# Mutating a nanobody against a bacterial pleckstrin homology domain

The target was a bacterial pleckstrin homology domain-containing protein from Rhodoluna, possibly a single domain of it: MAQIELTQTHMLIKLTRGEKIFGLHGDFKIPAALIRGAEVADKDVWKTFGLRLPGTSIPTLLAYGSYLRFGKTGGWTFALWRSNQPAITLTLATSATQRYKRLVISTDNAQALADEINDALVAC

The starting binder was a 115-residue nanobody (VHH): EVQLVESGGGLVQAGESLRLSCAASGSTFSPSFWGWYRQPPGKQREGVAAIWLATYIRYAESVKGRFAISKANAKNTVYLQMNSLRPEDTAVYYCKVSHNFVPYWGQGTQVTVSS

Predicted starting complex, target first:
């Protein structure tokens, strides 16, 4: 299971070896400046991922990998999603080194992490 | 276990200053979030100031330019410098931290600003 850690300046998303292999991606190191929002994902969030690029999915059960949506709200999504676990949807700004507008990550801490991020972005 | 010790509240006159302190105890404690909240009489608790991930400082619009949040990393302490206090700043002020994705609240300290 991916581990989400907050350091003093970054959010780290540490993938297991299997997650890296099946999702075709390494760990994420996300500067706090790129984080635009967070919410607990709906259980149907997988329907919003779009076109799957190389990765691993079992319909309705799991999605590991990169997805591309077209149109006004389009962009890159990375998923480490399992239907039997809570998930957080992170909305990000893109940069020269970070292409994803959205990360959807299954984690036991989804509600708590979303609450902290929203407090930090909105409460003041 | 995390414990928060708030201090610095009291009664002051309008235009004066106070400095609130909130010390977090714990030998390996490194919070990702420090915040000050206040609950005015008969109103809901509201955010005042916050530091997230050491680099993001936010203030409520009503206190910008008057209040300043800071922290002393070596002391695991966050401060709220409150300048040019007004009667509408009267409230119970609470410290909040997040550690390992668990929020912790202080017990609150009363700040009363008389005209």
């Amino acid at each position: 299971m991916a581990q989400i850690e907050l350091t003093q300046t970054h959010m780290l998303i540490k993938l297991t070896r299997g997650e890296k292999i099946f999702g075709l991606h390494g760990d994420f190191k996300i500067p706090a400046a790129l984080i635009r929002g967070a919410e607990v994902a709906d259980k149907d969030v997988w329907k919003t991922f779009g076109l799957r690029l190389p990765g691993t999915s079992i319909p309705t059960l799991l999605a590991y990998g990169s997805y591309l949506r077209f149109g006004k709200t389009g962009g890159w999504t990375f998923a480490l999603w399992r239907s039997n676990q809570p998930a957080i949807t992170l909305t990000l700004a893109t940069s020269a080194t970070q292409r994803y507008k959205r990360l959807v990550i299954s984690t036991d801490n989804a509600q708590a992490l979303a609450d902290e991020i929203n407090d930090a972005l909105v409460a003041c | 276990e995390v414990q928060l010790v708030e201090s610095g509240g009291g009664l002051v006159q309008a235009g004066e200053s106070l400095r609130l302190s909130c010390a977090a105890s714990g030998s390996t404690f490194s919070p990702s979030f420090w915040g000050w909240y206040r609950q005015p009489p008969g109103k809901q608790r509201e955010g005042v100031a916050a530091i997230w991930l050491a680099t993001y400082i936010r203030y409520a619009e009503s206190v910008k330019g008057r209040f300043a949040i800071s922290k002393a990393n070596a002391k695991n302490t966050v401060y709220l410098q409150m300048n040019s206090l007004r009667p509408e700043d009267t409230a119970v002020y609470y410290c909040k931290v997040s550690h390992n994705f668990v929020p912790y609240w202080g017990q609150g300290t009363q700040v009363t600003v008389s005209s």

Residues are numbered sequentially along each chain, not by an antibody scheme. All structures and binding changes described here were computational predictions, and none was checked by experiment.

The site joined the target's N-terminal strand and following loop (I4 to H10), a patch around A32, and a C-terminal helix bearing E116, D119 and A120. From the binder's CDR1, S32 hydrogen-bonded to target E116 and F33 lay against the helix. In CDR2, W52 also bonded to E116 amid nonpolar contacts, while A54 paired its backbone with target Q8. In CDR3, K96 formed a salt bridge with target D119, and F101 covered target I4, L6, N109 and L113.

All mutations were in the binder. Each variant was built on, and compared with, the best design so far, called the incumbent.

Variant 1. Y59V with F101Y was computed to be about neutral. In CDR3, Y101 kept most of the phenylalanine's packing, added target A112, and hydrogen-bonded to the backbone of target I4 instead of packing against it. Position 59 in CDR2 only grazed target C124 before and after. The extra hydrogen bond brought no evident net gain, and the starting design remained the incumbent.

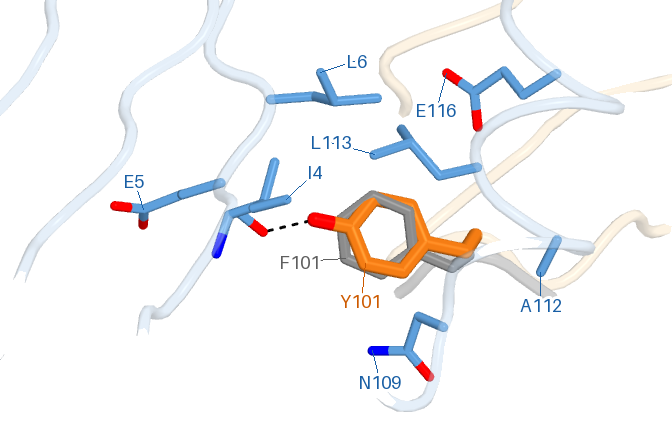
F101Y is shown near target I4, L6, N109 and L113, with the old side chain gray, the new one orange and target residues blue. These views use one predicted model apiece and draw its polar contacts as dashes; the description keeps to bonds found in a majority of the models.

Variant 2. The CDR2 pair L53N and A54S was computed to be strongly unfavorable. L53 had rested on target L6, T9, H10 and A32, beside A54's backbone link to target Q8. The variant could not be placed reliably on the target. Losing leucine's nonpolar surface may have mattered, but the two effects were inseparable, and neither mutation was kept.

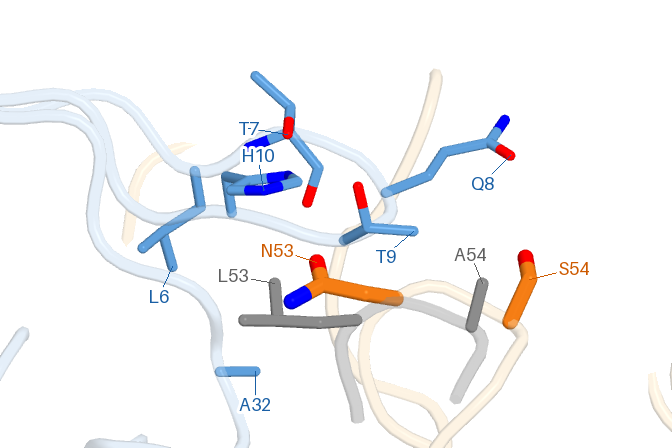
L53N and A54S are overlaid on the earlier pose near target L6, Q8, T9 and A32.

Variant 3. For W52Y with F101V, the computed change was very unfavorable. No dependable binding arrangement emerged, and the incumbent stood. W52 had spanned target A32, I35, I117 and A120 while bonding to E116. Tyrosine is smaller and presents its donor group differently, so it may have fitted less well, although valine also removed the ring at 101.

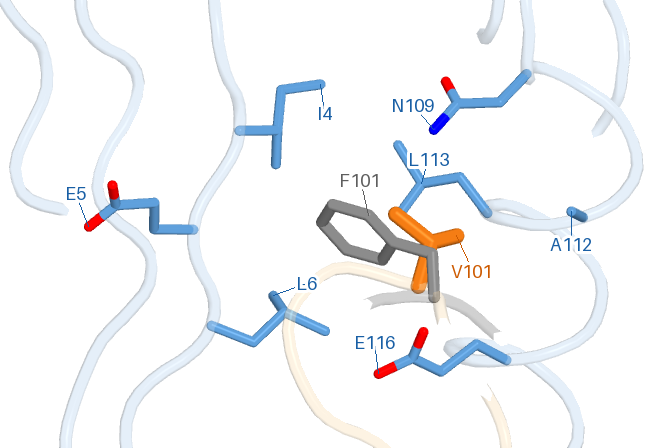
F101V is shown near target I4, L6, N109 and L113.

Variant 4. A50N and Y56F, both in CDR2, were together computed to be favorable. A50 had made no steady contact, whereas N50 hydrogen-bonded to the backbone of target D119, and binder Y37 gained a bond to that residue too. F56 lay on target A32 and A33, where tyrosine had reached only A32. Binder W52 lost target I35, and L53 exchanged target T9 for Q8. Better polar anchoring and a plain ring against the alanines could each have helped. This became the incumbent.

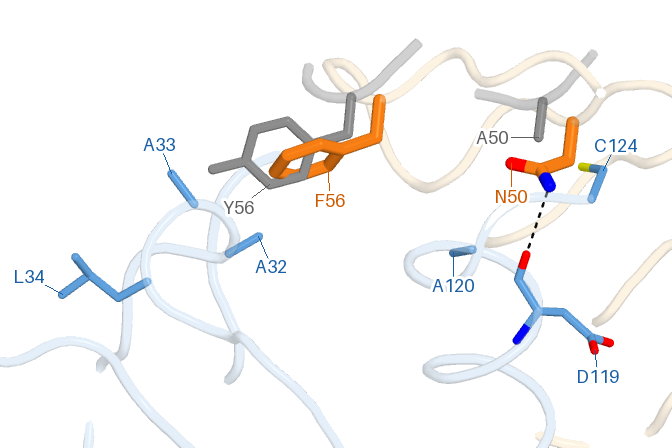
Y56F and A50N are shown with target A32, A33, D119 and A120.

Variant 5. Combining F33K, W52V, F56T and R58Q was computed to be highly unfavorable. The set stripped the aromatic rings facing the target's C-terminal helix and A32 patch, along with the arginine that bonded to the backbone of target A120 and L121. The complex could no longer be modelled with confidence, plausibly because so much packing surface was gone. The set was discarded.

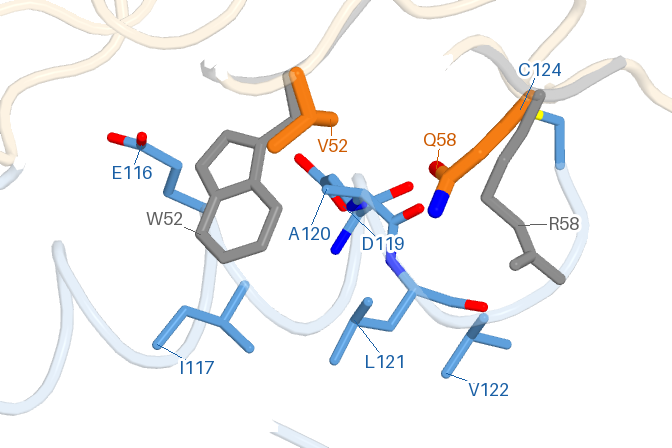
W52V and R58Q are overlaid on the earlier pose near target E116, I117, A120 and L121.

Variant 6. N50S, L53V, F56Y and F101L were computed to be very unfavorable as a group. Serine shortened the side chain reaching target D119, valine and leucine reduced the bulk against target L6, and position 56 regained its hydroxyl. Each change looked modest, yet the variant's position on the target became uncertain. No culprit could be singled out, and variant 4 stayed in place.

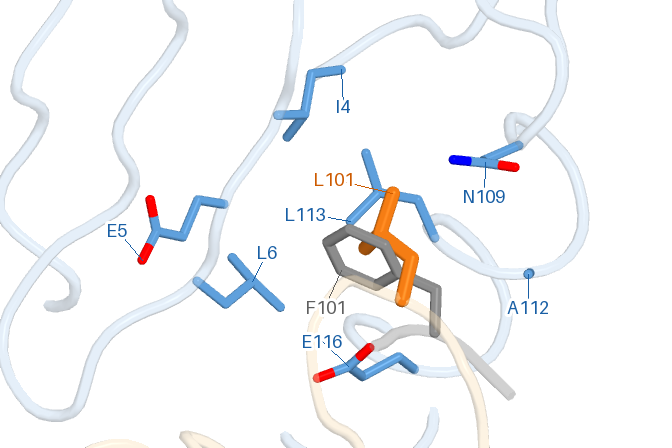
F101L is shown near target I4, L6, N109 and L113.

Variant 7. The computed effect of A54S with R58Y was unfavorable. S54 preserved the backbone pairing with target Q8 and added a bond to its backbone. Y58 packed on target A123 but lacked arginine's bonds to target A120 and L121. Binder Y37 and N50 also lost their bonds to target D119. Some packing was gained elsewhere, but apparently too little to offset the lost polar links, so the pair was dropped.

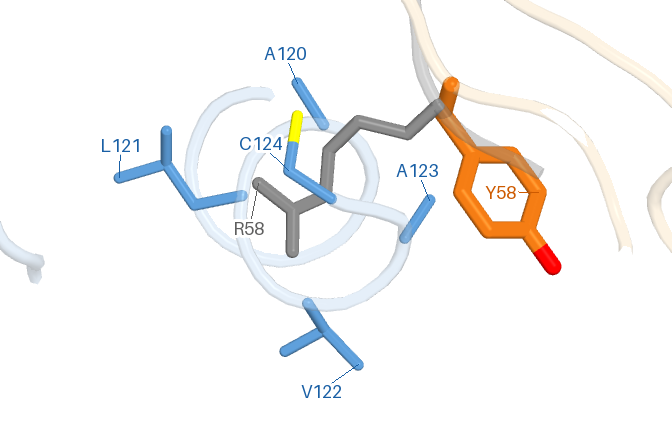
R58Y is shown near target A120, L121 and A123.

Variant 8. N50F with A54V was computed to be strongly unfavorable. Phenylalanine could not reproduce N50's hydrogen bond to target D119, and branched valine may have crowded the close backbone approach to target Q8. With no trustworthy complex to inspect, both explanations remained conjecture. The incumbent was unchanged.

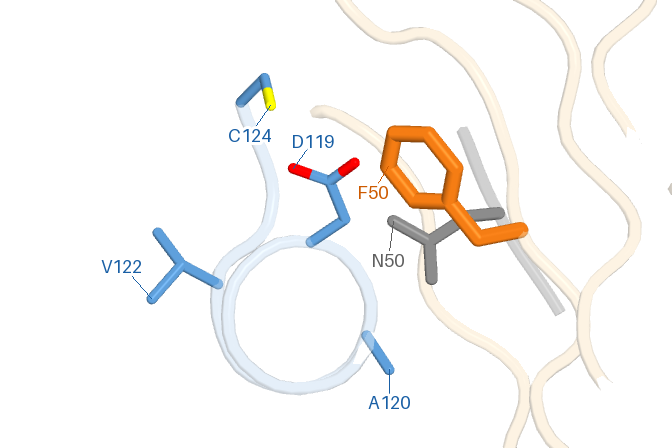
N50F is shown near target D119, A120 and V122.

Variant 9. Together, L53W, F56L, R58F and F101M were computed to be markedly unfavorable. They added bulk beside target L6 and Q8, replaced the rings facing target A32 and L113, and removed arginine's hydrogen bonds to the helix end. No convincing fit was found, suggesting that hydrophobic character alone was not enough. None was retained.

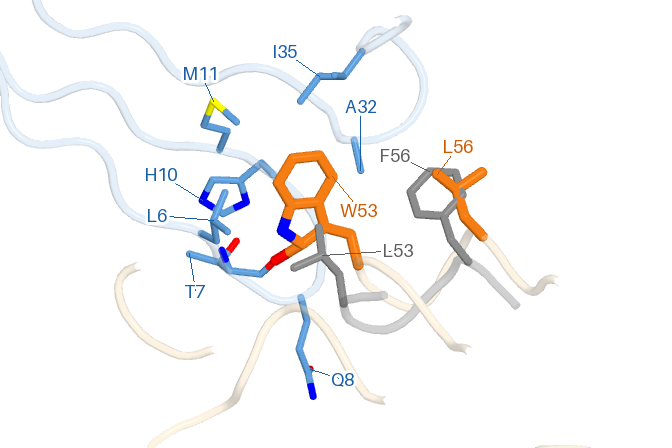
L53W and F56L are shown near target L6, Q8, A32 and I35.

Variant 10. T28S, S32T, N50H and F101G were jointly computed to be favorable. Position 28 still made no steady contact, and T32 kept serine's contacts with target L6 and E116. H50 packed on target A120 and bonded to its backbone, replacing the link to D119, which binder Y37 also lost. G101 gave up the ring's packing but made a backbone hydrogen bond to target E116. Binder N100 gained a bond to the backbone of target L6, while binder P31 and K71 gained bonds to target Q8. Removing the ring may have let the loops settle closer, though no mutation was tested alone. This variant took over as incumbent.

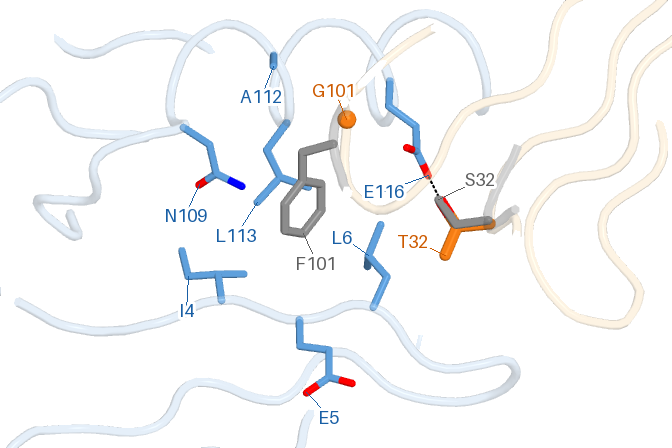
F101G and S32T are shown with target I4, L6, L113 and E116.

Variant 11. Y59D with H99Y was computed to be favorable. Position 59 still only brushed target C124, and in CDR3 the marginal contact of H99 with target E116 gave way to no steady contact at all. These contacts did not explain the gain. Both mutations were carried forward in the new incumbent.

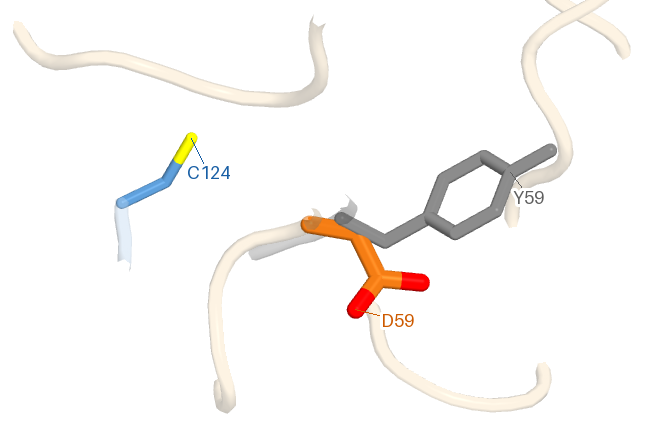
Y59D is shown with target C124.

Variant 12. For F33Y with A54S, the computed outcome was very unfavorable. F33 had lain against target E116, D119 and A120, and the variant had no well-defined placement. Since S54 had been compatible with a defined complex in variant 7, suspicion fell on the added hydroxyl at 33, although the background differed. Neither mutation was adopted.

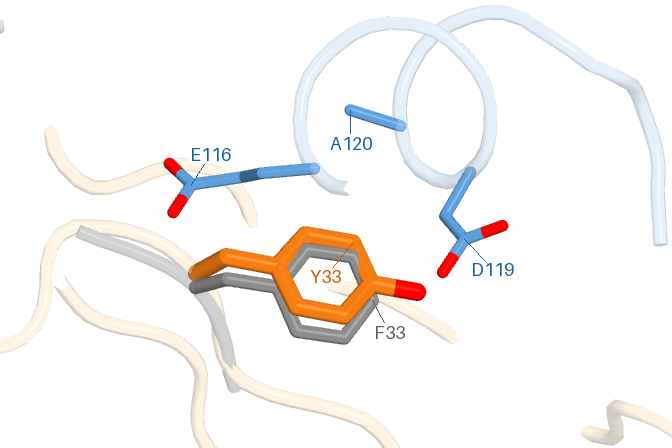
F33Y is overlaid on the earlier pose near target E116, D119 and A120.

Variant 13. F33H and N100V were computed to be strongly unfavorable together. N100 had packed on target E5 and L6 and bonded to the L6 backbone. Valine has no polar side-chain group to offer a strand, and histidine put a smaller, more polar ring against the helix. The modelled complex became unreliable, and variant 11 was retained.

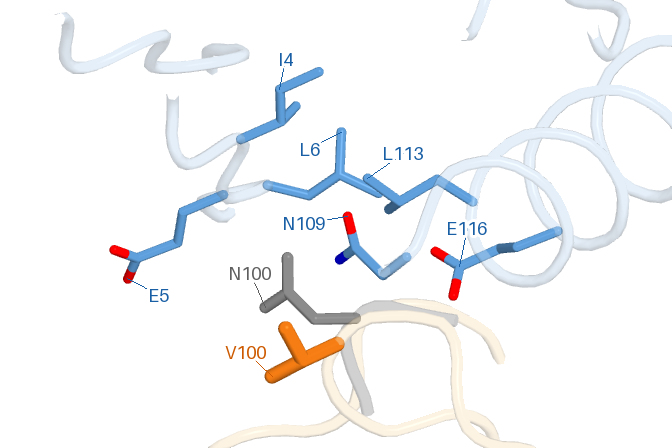
N100V is overlaid on the earlier pose near target E5 and L6.

Variant 14. The set S30D, F33P, N100K and G101Y was computed to be highly unfavorable. It placed a charge near target Q8, swapped the helix-facing ring for a backbone-constraining proline, and enlarged the CDR3 residues at target L6 and E116. Any of these could have disturbed the fit, which was left unresolved. The incumbent held.

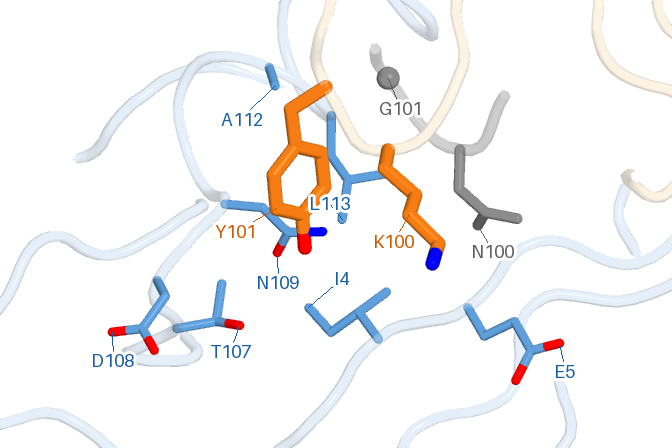
G101Y and N100K are overlaid on the earlier pose near target I4, E5, N109 and L113.

Variant 15. With T32R, F33H, S98K and N100V, the computed change was very unfavorable. Positive charges near target E116 might seem complementary, but arginine displaced a compact residue already bonded to it. No credible complex was obtained, and the set was rejected. Because it included both mutations of variant 13, it said little about the charges themselves.

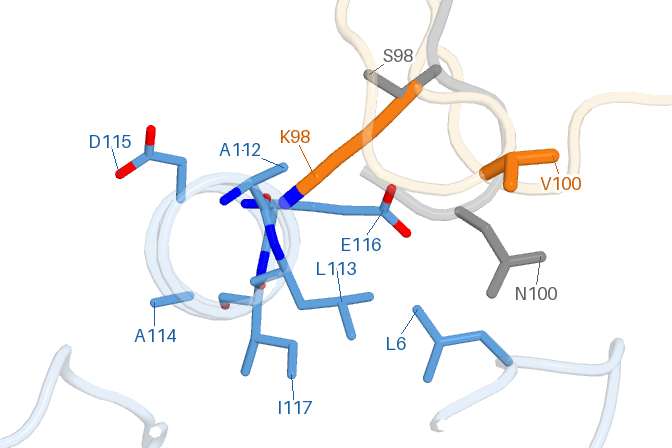
N100V and S98K are overlaid on the earlier pose near target L6, L113 and E116.

Variant 16. F33H paired with N100W was computed to be strongly unfavorable. A large ring beside target E5 and L6 did no better than valine at yielding a settled arrangement. The shared F33H could have accounted for both results, so position 100 could not be judged separately. Nothing was carried forward.

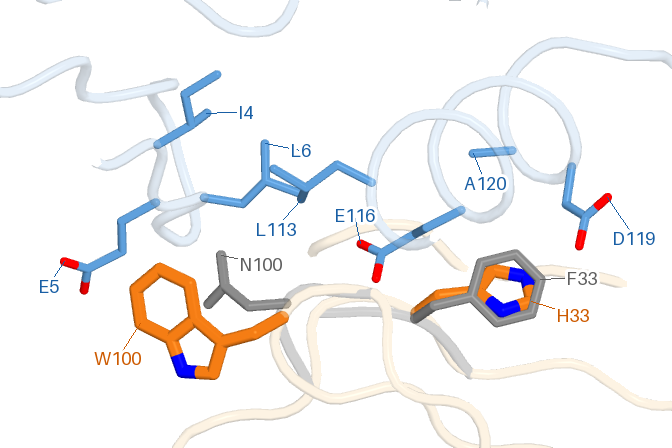
N100W and F33H are overlaid on the earlier pose near target E5, L6, E116 and D119.

Variant 17. L53W, A54K, F56M and N100G were computed to be markedly unfavorable in combination. Bulky residues now faced target Q8, a flexible chain replaced the ring on target A32 and A33, and the side chain beside target L6 vanished. Crowding and lost contacts were both plausible, but the placement was too doubtful to tell. The incumbent remained.

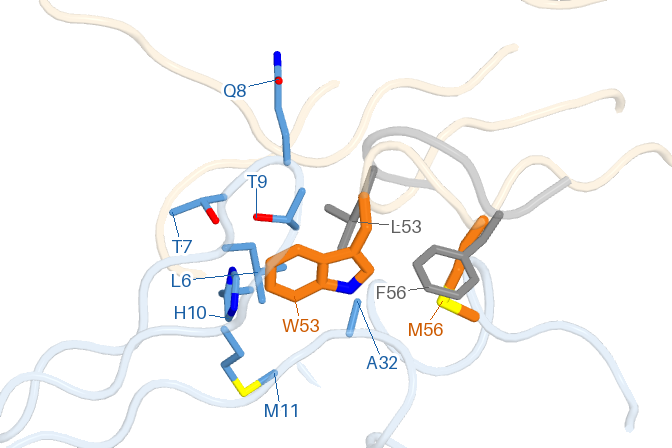
L53W and F56M are shown near target L6, Q8, T9 and A32.

Variant 18. The computed effect of L53Q with N100I was very unfavorable. A polar side chain replaced the leucine on target Q8, and a nonpolar one replaced the asparagine at the target strand. This variant also lacked a reliable fit and was set aside. With F33 intact, it showed that changes at 53 and 100 sufficed to upset the prediction.

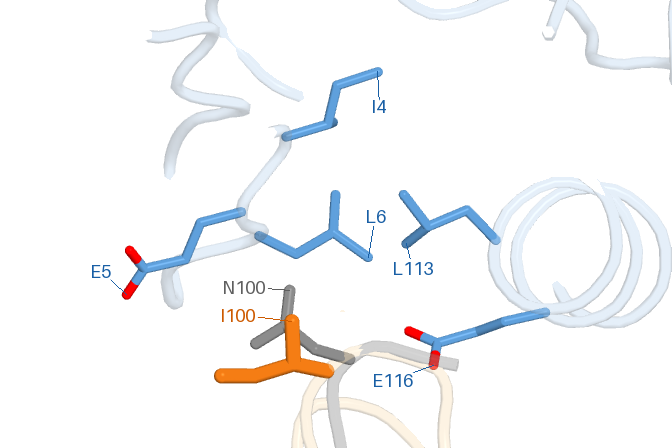
N100I is overlaid on the earlier pose near target E5 and L6.

Variant 19. H50A with G101F, restoring both starting residues, was computed to be strongly unfavorable. F101 packed on target L6, N109, A112 and L113, but the backbone bond to E116 disappeared, as did position 50's hold on target A120. Binder P31 and A54 each lost a backbone bond to target Q8, while W52 and L53 gained packing on target A32. Added packing seemingly could not repay the lost hydrogen bonds. The incumbent stood.

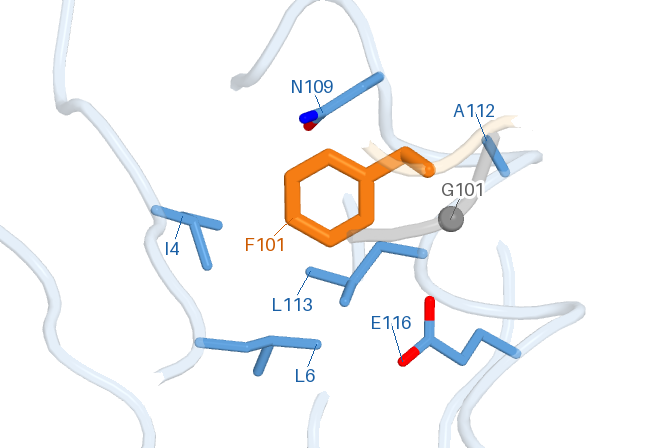
G101F is shown near target L6, N109, A112 and L113.

The best design overall was variant 11: EVQLVESGGGLVQAGESLRLSCAASGSSFSPTFWGWYRQPPGKQREGVAHIWLATFIRDAESVKGRFAISKANAKNTVYLQMNSLRPEDTAVYYCKVSYNGVPYWGQGTQVTVSS

It carried T28S, S32T, A50H, Y56F, Y59D, H99Y and F101G. Its predicted binding was far more favorable than that of the start, with a moderately confident modelled interface.

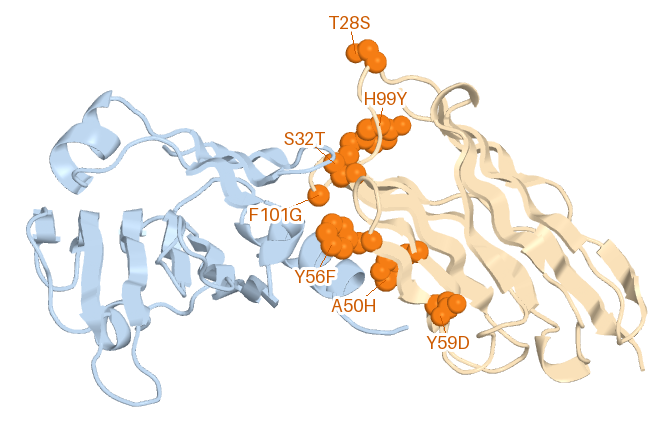
The final complex is shown with the target pale blue, the binder pale orange and the side chains that differ from the start as orange spheres.

Along the target's C-terminal helix, the predictions favored binder F33 and W52 for aromatic packing and K96 opposite target D119. They also favored a small hydroxyl residue at binder 32 bonding to target E116, and a hydrogen-bonding side chain at 50, with histidine reaching the backbone of target A120.

At the target's N-terminal strand and loop, the favored binder residues were asparagine at 100 beside target L6, and leucine at 53 and small alanine at 54 against target Q8. Binder F56 suited the nonpolar target A32 and A33. Glycine at 101, together with H50, was preferred to the starting pair. D59 and Y99 were favored jointly, for no evident structural reason.

The predictions argued against replacing binder F33, W52, L53 or N100, enlarging A54, or trading hydrogen bonds to the target backbone for hydrophobic bulk. Because every variant combined mutations, these preferences are firmer for the combinations than for any single residue.